# Designing a nanobody against Immunity protein 27

Target, Immunity protein 27 from Bacteroidota: MEKEIIGKWIFKNGEVIPDSNCFLIKSMIKNDLKEIKVSEDGWIKQYEDKNGIIWELTYPESHLQGGGPPKLRQIK

Starting nanobody, numbered sequentially along the chain: QVQLQESGGGLVQPGGSLRLSCAASGSVSNIVQEGWYRQTPGNQRELVATILSSGLTYYADSLKGRFTISRENAENTVYLQMNSLKPEDTAIYYCKYKLFNRPEWLKDYWGQGTQVTVSS

A model of the two together, with the target as the first chain:
């Protein structure tokens, strides 16, 4: 079963904050994943989990002013 | 690194007006939102107004109608127009910029504050 986690910015009490999926992605990168590859421009990163599954970090809406939220997708 | 410089504070009589400015310098890119906050002694910093990169504005309920936030994109400057000032508006006013940065994703930068005093 392939899995993807799509972060979003949310607006709460006058503040733009990351949603729960953003926190999940950051937690996985910090605690569960090992960086194995980075694109030349730095916008795409690949990680490997403990089971050898490969994950790809991208920013699908990075063209928007104010940047874009992260997306982590299982690719292998 | 981003540096913020507030200006425009000072002493004003009740009913008066002030315009606060916050100029950003350094590597200022990918602004997600700007905002103004204020703080009185012994209290937490409270939101006054924010403006999103889209131009959408938000104001604290108690200040609606008296204060206006605006942005000048060409100069990386955000303003707070404060009208009909009251003694309870006396506080240190801080600007904040929230930027997208890939290691942190969302990072806040704060100014050092400017004093606003509303008194006879």
């Amino acid at each position: 079963m392939e899995k993807e986690i799509i972060g979003k910015w949310i607006f709460k009490n006058g503040e733009v904050i990351p949603d729960s999926n953003c926190f999940l992605i950051k937690s996985m990168i910090k605690n569960d994943l090992k960086e194995i590859k980075v694109s030349e421009d730095g916008w795409i990163k690949q990680y490997e989990d403990k089971n050898g599954i490969i994950w790809e970090l991208t920013y699908p809406e990075s063209h928007l002013q104010g940047g874009g939220p992260p997306k982590l997708r299982q690719i292998k | 690194q981003v540096q913020l410089q507030e200006s425009g504070g000072g002493l004003v009589q009740p009913g008066g007006s002030l315009r606060l400015s916050c100029a950003a310098s350094g590597s200022v890119s990918n602004i997600v939102q700007e905002g103004w906050y204020r703080q009185t002694p012994g209290n937490q910093r409270e939101l006054v107004a924010t403006i999103l990169s889209s131009g959408l504005t938000y104001y604290a309920d108690s200040l609606k109608g008296r204060f206006t936030i605006s942005r000048e994109n060409a100069e990386n400057t955000v303003y707070l127009q404060m009208n009909s000032l009251k003694p309870e508006d006396t506080a240190i006013y801080y600007c904040k910029y929230k930027l997208f940065n890939r290691p942190e994703w969302l990072k806040d930068y704060w100014g050092q504050g400017t004093q606003v005093t509303v008194s006879s």

All structures and outcomes here are computed predictions, and none has been tested by experiment.

## F100L/L106F

What happens when leucine and phenylalanine trade places in CDR3? F100L/L106F ranks far worse than the starting design, which remains the parent. F100 rests against target W9, W43, Y59 and G67, whereas leucine keeps only W9 and shifts toward Q65 and G66. F106 touches the same residues as L106. Losing aromatic contact at 100 is a plausible cause, though the mutations are not separated.

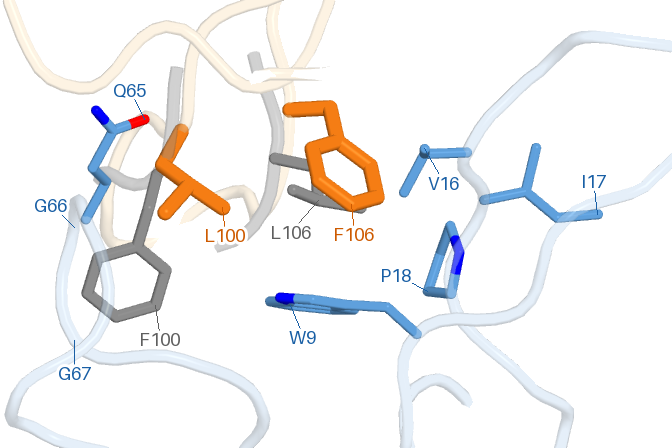
F100L/L106F near target W9, V16, P18 and G66, with old side chains gray, new ones orange and target residues blue. The close-ups each come from a single predicted structure, whose polar contacts are dashed; the description keeps to bonds found in a majority of the models.

## L52M

How does a more flexible side chain fare at CDR2 position 52? L52M is predicted to be tolerated, with no gain, so the parent stays. Methionine keeps leucine's contact with target F11 and also reaches V16, while a few contacts elsewhere come and go. Either hydrophobic residue seems adequate here.

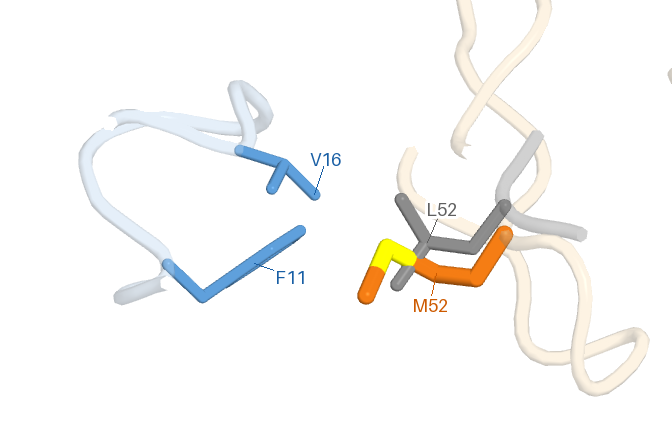
L52M beside target F11 and V16.

## T50S/N101T

What do small polar changes in CDR2 and CDR3 do? T50S/N101T outperforms the parent in silico and replaces it. Serine, like threonine, hydrogen-bonds to the backbone of target G14, and neither residue at 101 steadily touches the target. Binder Q33 now leans on target E15 without hydrogen-bonding to it. These contacts do not explain the gain.

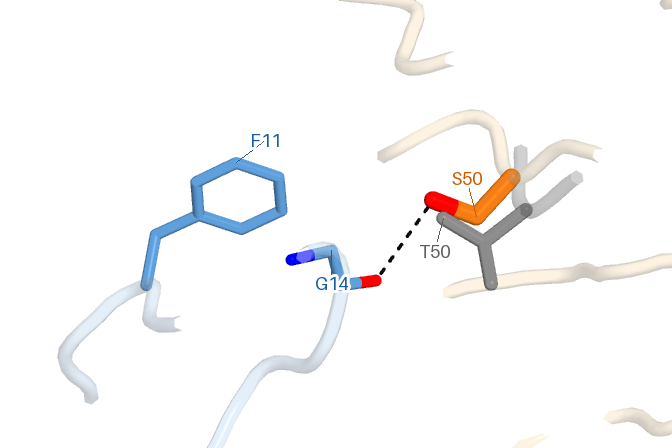
T50S beside target F11 and G14.

## R102P

Can proline stand in for arginine in CDR3? R102P ranks worse and is set aside. Proline still touches target W43 and Y59, but cannot supply arginine's hydrogen bond to the G42 backbone. The neighboring binder P103 also loses its backbone hydrogen bond to target K26, suggesting that consecutive prolines constrain the loop unfavorably.

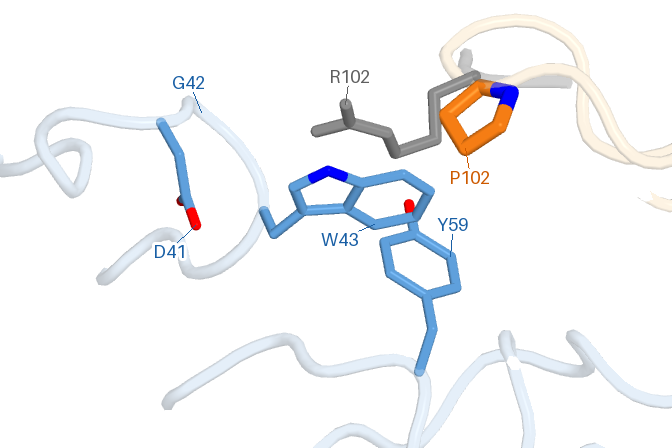
R102P beside target D41, G42, W43 and Y59.

## S50T/R102P

What if that proline comes with threonine restored at 50? The calculation disfavors S50T/R102P. T50 keeps the bond to target G14, and binder Q33 regains its hydrogen bond to target E15. The bonds to target G42 and K26 disappear, as with R102P alone, so proline probably accounts for the decline.

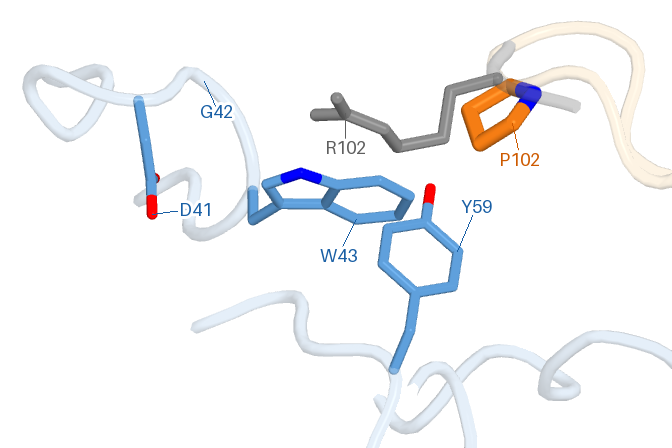
R102P, from S50T/R102P, with target D41, G42, W43 and Y59.

## L56S/R102P

And if the proline is paired with serine at CDR2 position 56? L56S/R102P underperforms in silico. Neither leucine nor serine at 56 has a steady target contact, while P102 again gives up arginine's bond to target G42. That missing bond is common to the proline mutants of this parent.

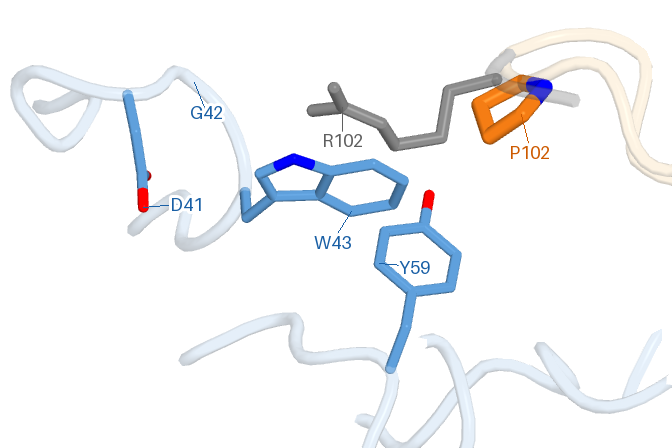
R102P, from L56S/R102P, with target D41, G42, W43 and Y59.

## S50T/S54N

How does CDR2 respond to slightly larger polar residues? S50T/S54N ranks level with the parent, which is retained. Either hydroxyl side chain at 50 bonds to target G14, and position 54 makes no lasting contact before or after. This hints that N101T mattered more than T50S earlier, although S54N clouds the comparison.

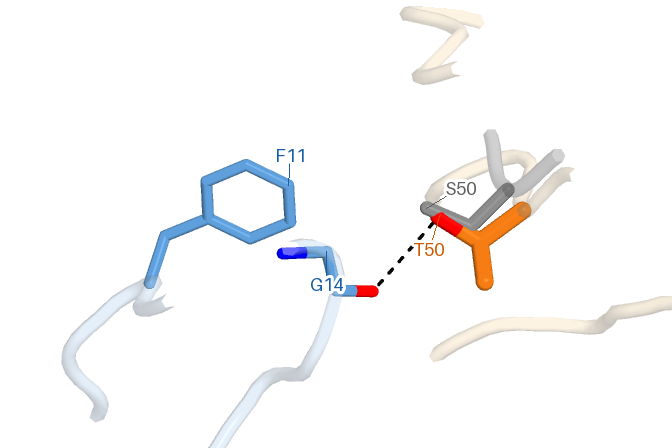
S50T beside target F11 and G14.

## F100V/L106F

What does valine at 100 do alongside phenylalanine at 106? F100V/L106F is predicted to be severely damaging. In the parent, F100 lies against target W43, Y59 and G68, and L106 against W9, V16, I17 and P18. The mutant cannot be placed reliably on the target, so its contacts are unknown. Valine may be too short, or F106 too bulky.

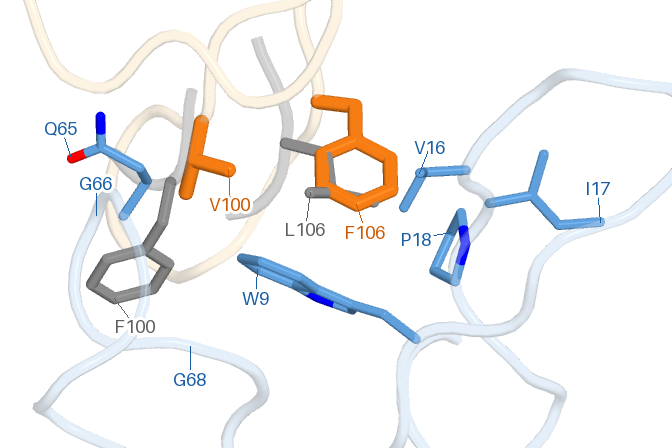
F100V/L106F with target W9, V16, P18, G66 and G68.

## R102P/W105F

How does a smaller aromatic at CDR3 position 105 combine with proline at 102? R102P/W105F ranks far worse. W105 nestles among target C22, I25, K26, Y59 and P70 and hydrogen-bonds to Y59. Phenylalanine keeps those neighbors and adds W9, but lacks the indole NH for that bond. P102 retains only target Y59, and the loop's backbone bonds to target K26 vanish. The costs of the mutations probably accumulate.

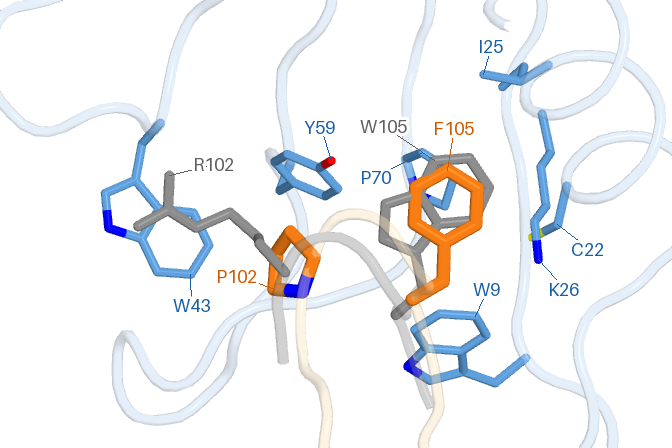
R102P/W105F with target C22, I25, K26, W43 and Y59.

## S54T/W105F

What does F105 do when accompanied by threonine at 54? S54T/W105F is disfavored by the calculation. Position 54 still has no steady partner. F105 again forfeits the hydrogen bond to target Y59, and binder P103 and E104 lose their backbone bonds to target K26. Tryptophan likely both fills this site and helps position the loop.

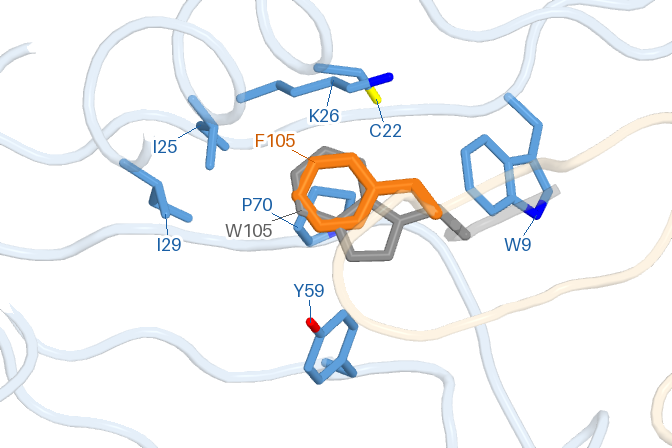
W105F among target W9, C22, I25, K26, Y59 and P70.

## S54D

Does a negative charge at 54 make a difference? S54D is predicted to be neutral, and the parent stands. Aspartate, like serine, makes no steady contact with the target, which may explain the indifference.

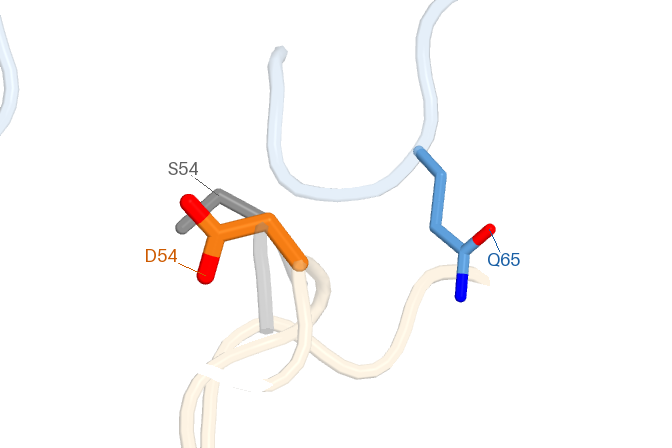
S54D near target Q65.

## S53F/P103S

What follows from adding an aromatic ring to CDR2 and removing a proline from CDR3? S53F/P103S is predicted to be advantageous and becomes the parent. S53 touched target Q65 and hydrogen-bonded to the G66 backbone; phenylalanine exchanges that bond for broader contact across L64, Q65 and G66. S103 drops proline's backbone bond to target K26, while binder R102 gains a bond to the target D41 backbone. Added nonpolar contact, a freer loop or both could be responsible.

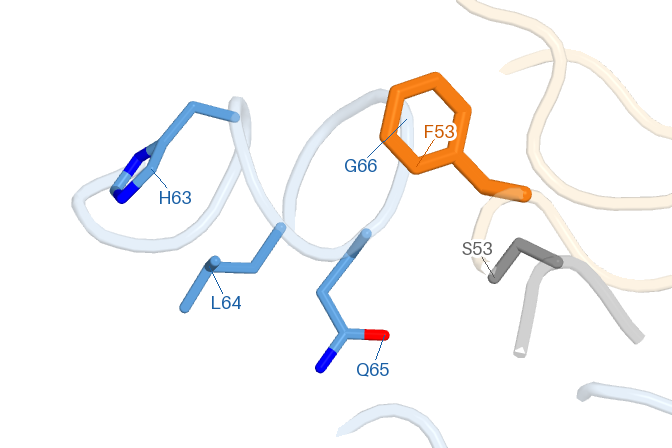
S53F beside target H63, L64, Q65 and G66.

## E104V/W105Y

Can valine and tyrosine serve at CDR3 positions 104 and 105? E104V/W105Y ranks worse than the new parent. E104's backbone hydrogen bond to target K26 gives way to a glancing contact. Tyrosine reaches target W9 but loses I25 and, despite its hydroxyl, the bond to Y59. This fits a preference for tryptophan, though V104 may share the cost.

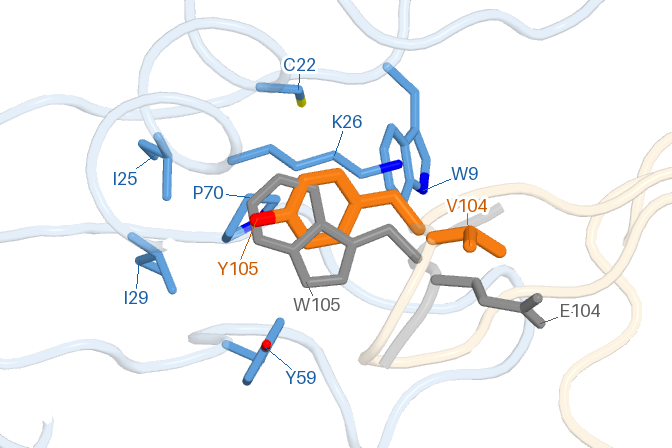
E104V/W105Y with target W9, C22, I25, K26 and Y59.

## R102P

How does proline at 102 fare with F53 and S103 in place? Here R102P outperforms the parent in silico and is carried forward. Arginine's bonds to the target D41 and G42 backbones go, but proline sits against G42, W43 and Y59, and its backbone hydrogen-bonds to Y59. In CDR1, N30 gains contact with target W43 and a bond to the G66 backbone, while V32 reaches target G67.

Every earlier R102P mutant had proline at 103 too. Serine there may let the loop accommodate P102, although F53 also differs. A mutation's effect can reverse with its background.

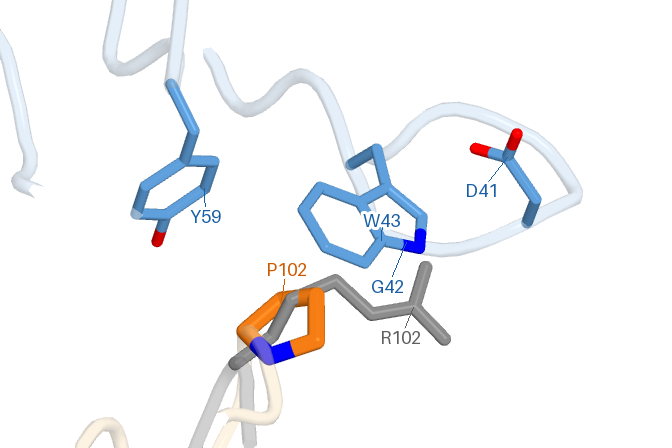
R102P in the S53F/P103S background, with target D41, G42, W43 and Y59.

## K96N

Does the positive charge at CDR3 position 96 matter? K96N is predicted to be tolerated, without improving on the parent, so lysine stays. Asparagine loses the salt bridge to target E15, and binder K98 loses its own as well. The contacts leave the unchanged ranking unexplained, but these bridges may contribute less than their appearance suggests.

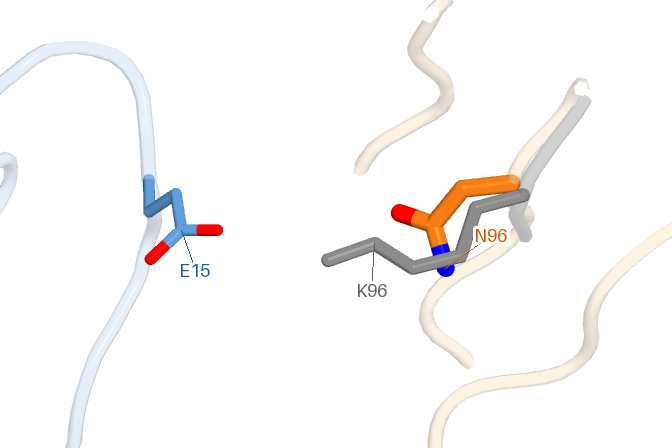
K96N beside target E15.

## F100Q/L106Y

What about polar groups at 100 and 106? The calculation strongly disfavors F100Q/L106Y. Glutamine keeps target W43, Y59 and G67 and hydrogen-bonds to the G68 backbone, but loses W9. Y106 adds target P18 to leucine's W9 contact. Binder N30 also loses its bond to target G66. A new hydrogen bond may be poor compensation for an aromatic ring, or the larger residue at 106 may displace the loop.

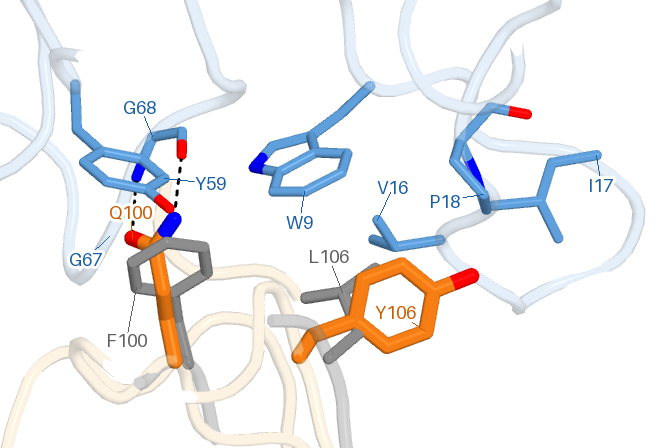
F100Q/L106Y with target W9, P18, Y59, G67 and G68.

## Y58T/K98F

What happens when CDR2 loses an aromatic and CDR3 gains one? Y58T/K98F underperforms in silico. Y58 covers target F11, N13 and G14, whereas threonine reaches only G14. F98 keeps lysine's contact with target V16 but cannot pair with E15, and binder Q33 loses its bond to the V16 backbone. Either mutation could be costly.

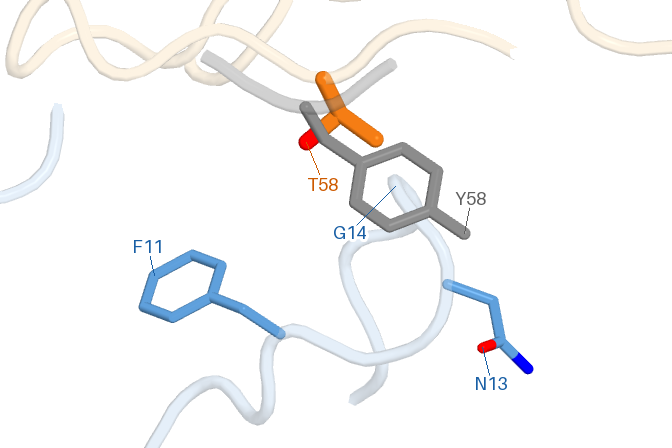
Y58T beside target F11, N13 and G14.

## Y58K

How does a long, charged side chain do at 58? Y58K ranks about the same as the parent and is not kept. Lysine loses target N13 but still touches F11 and G14, plausibly through its hydrocarbon stem. Reach may matter more here than aromaticity.

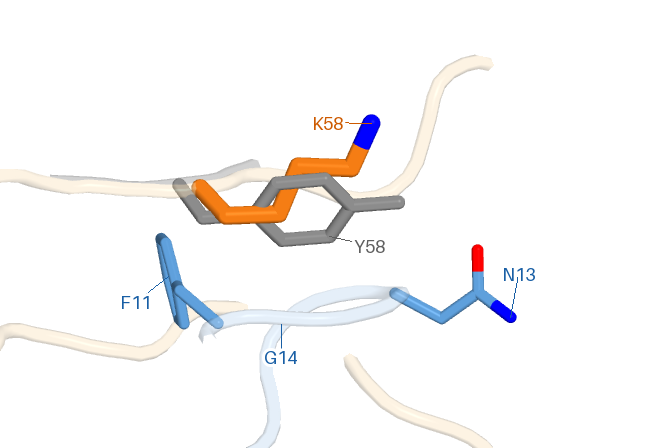
Y58K beside target F11, N13 and G14.

## The resulting design

The best design carries T50S/S53F/N101T/R102P/P103S. It ranks far better than the start, and its interface is predicted with confidence.

Final sequence: QVQLQESGGGLVQPGGSLRLSCAASGSVSNIVQEGWYRQTPGNQRELVASILFSGLTYYADSLKGRFTISRENAENTVYLQMNSLKPEDTAIYYCKYKLFTPSEWLKDYWGQGTQVTVSS

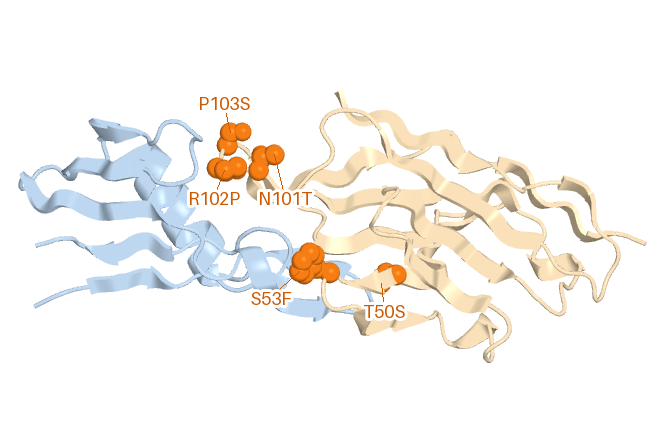
The final complex, with the target pale blue, the binder pale orange and side chains that differ from the start as orange spheres.

## What this target wants from a binder

The predictions favor an aromatic CDR3 core. Binder W105 fits among target C22, I25, K26 and P70 while hydrogen-bonding to Y59, and binder F100 spans target W9, W43, Y59, G67 and G68. Mutants with phenylalanine or tyrosine at 105 all rank worse. Replacing F100 while making L106 aromatic is consistently very damaging in silico, so keep both, recognizing that their effects were never separated.

Beside that core, the calculation favors F53 against target L64, Q65 and G66, introduced together with S103. With those in place, proline is preferred at 102, against target W43 and Y59. Avoid P102 alongside S53 and P103, where arginine ranks better.

Along the target stretch from F11 to V16, the models accept leucine or methionine at binder 52, serine or threonine at 50, and tyrosine or lysine at 58. Binder Q33 bonds to the target backbone there, and Y37, K96 and K98 engage target E15. K96 appears replaceable, but shortening 58 while making 98 aromatic is disfavored. Binder position 54 makes no steady contact and appears to offer little to gain.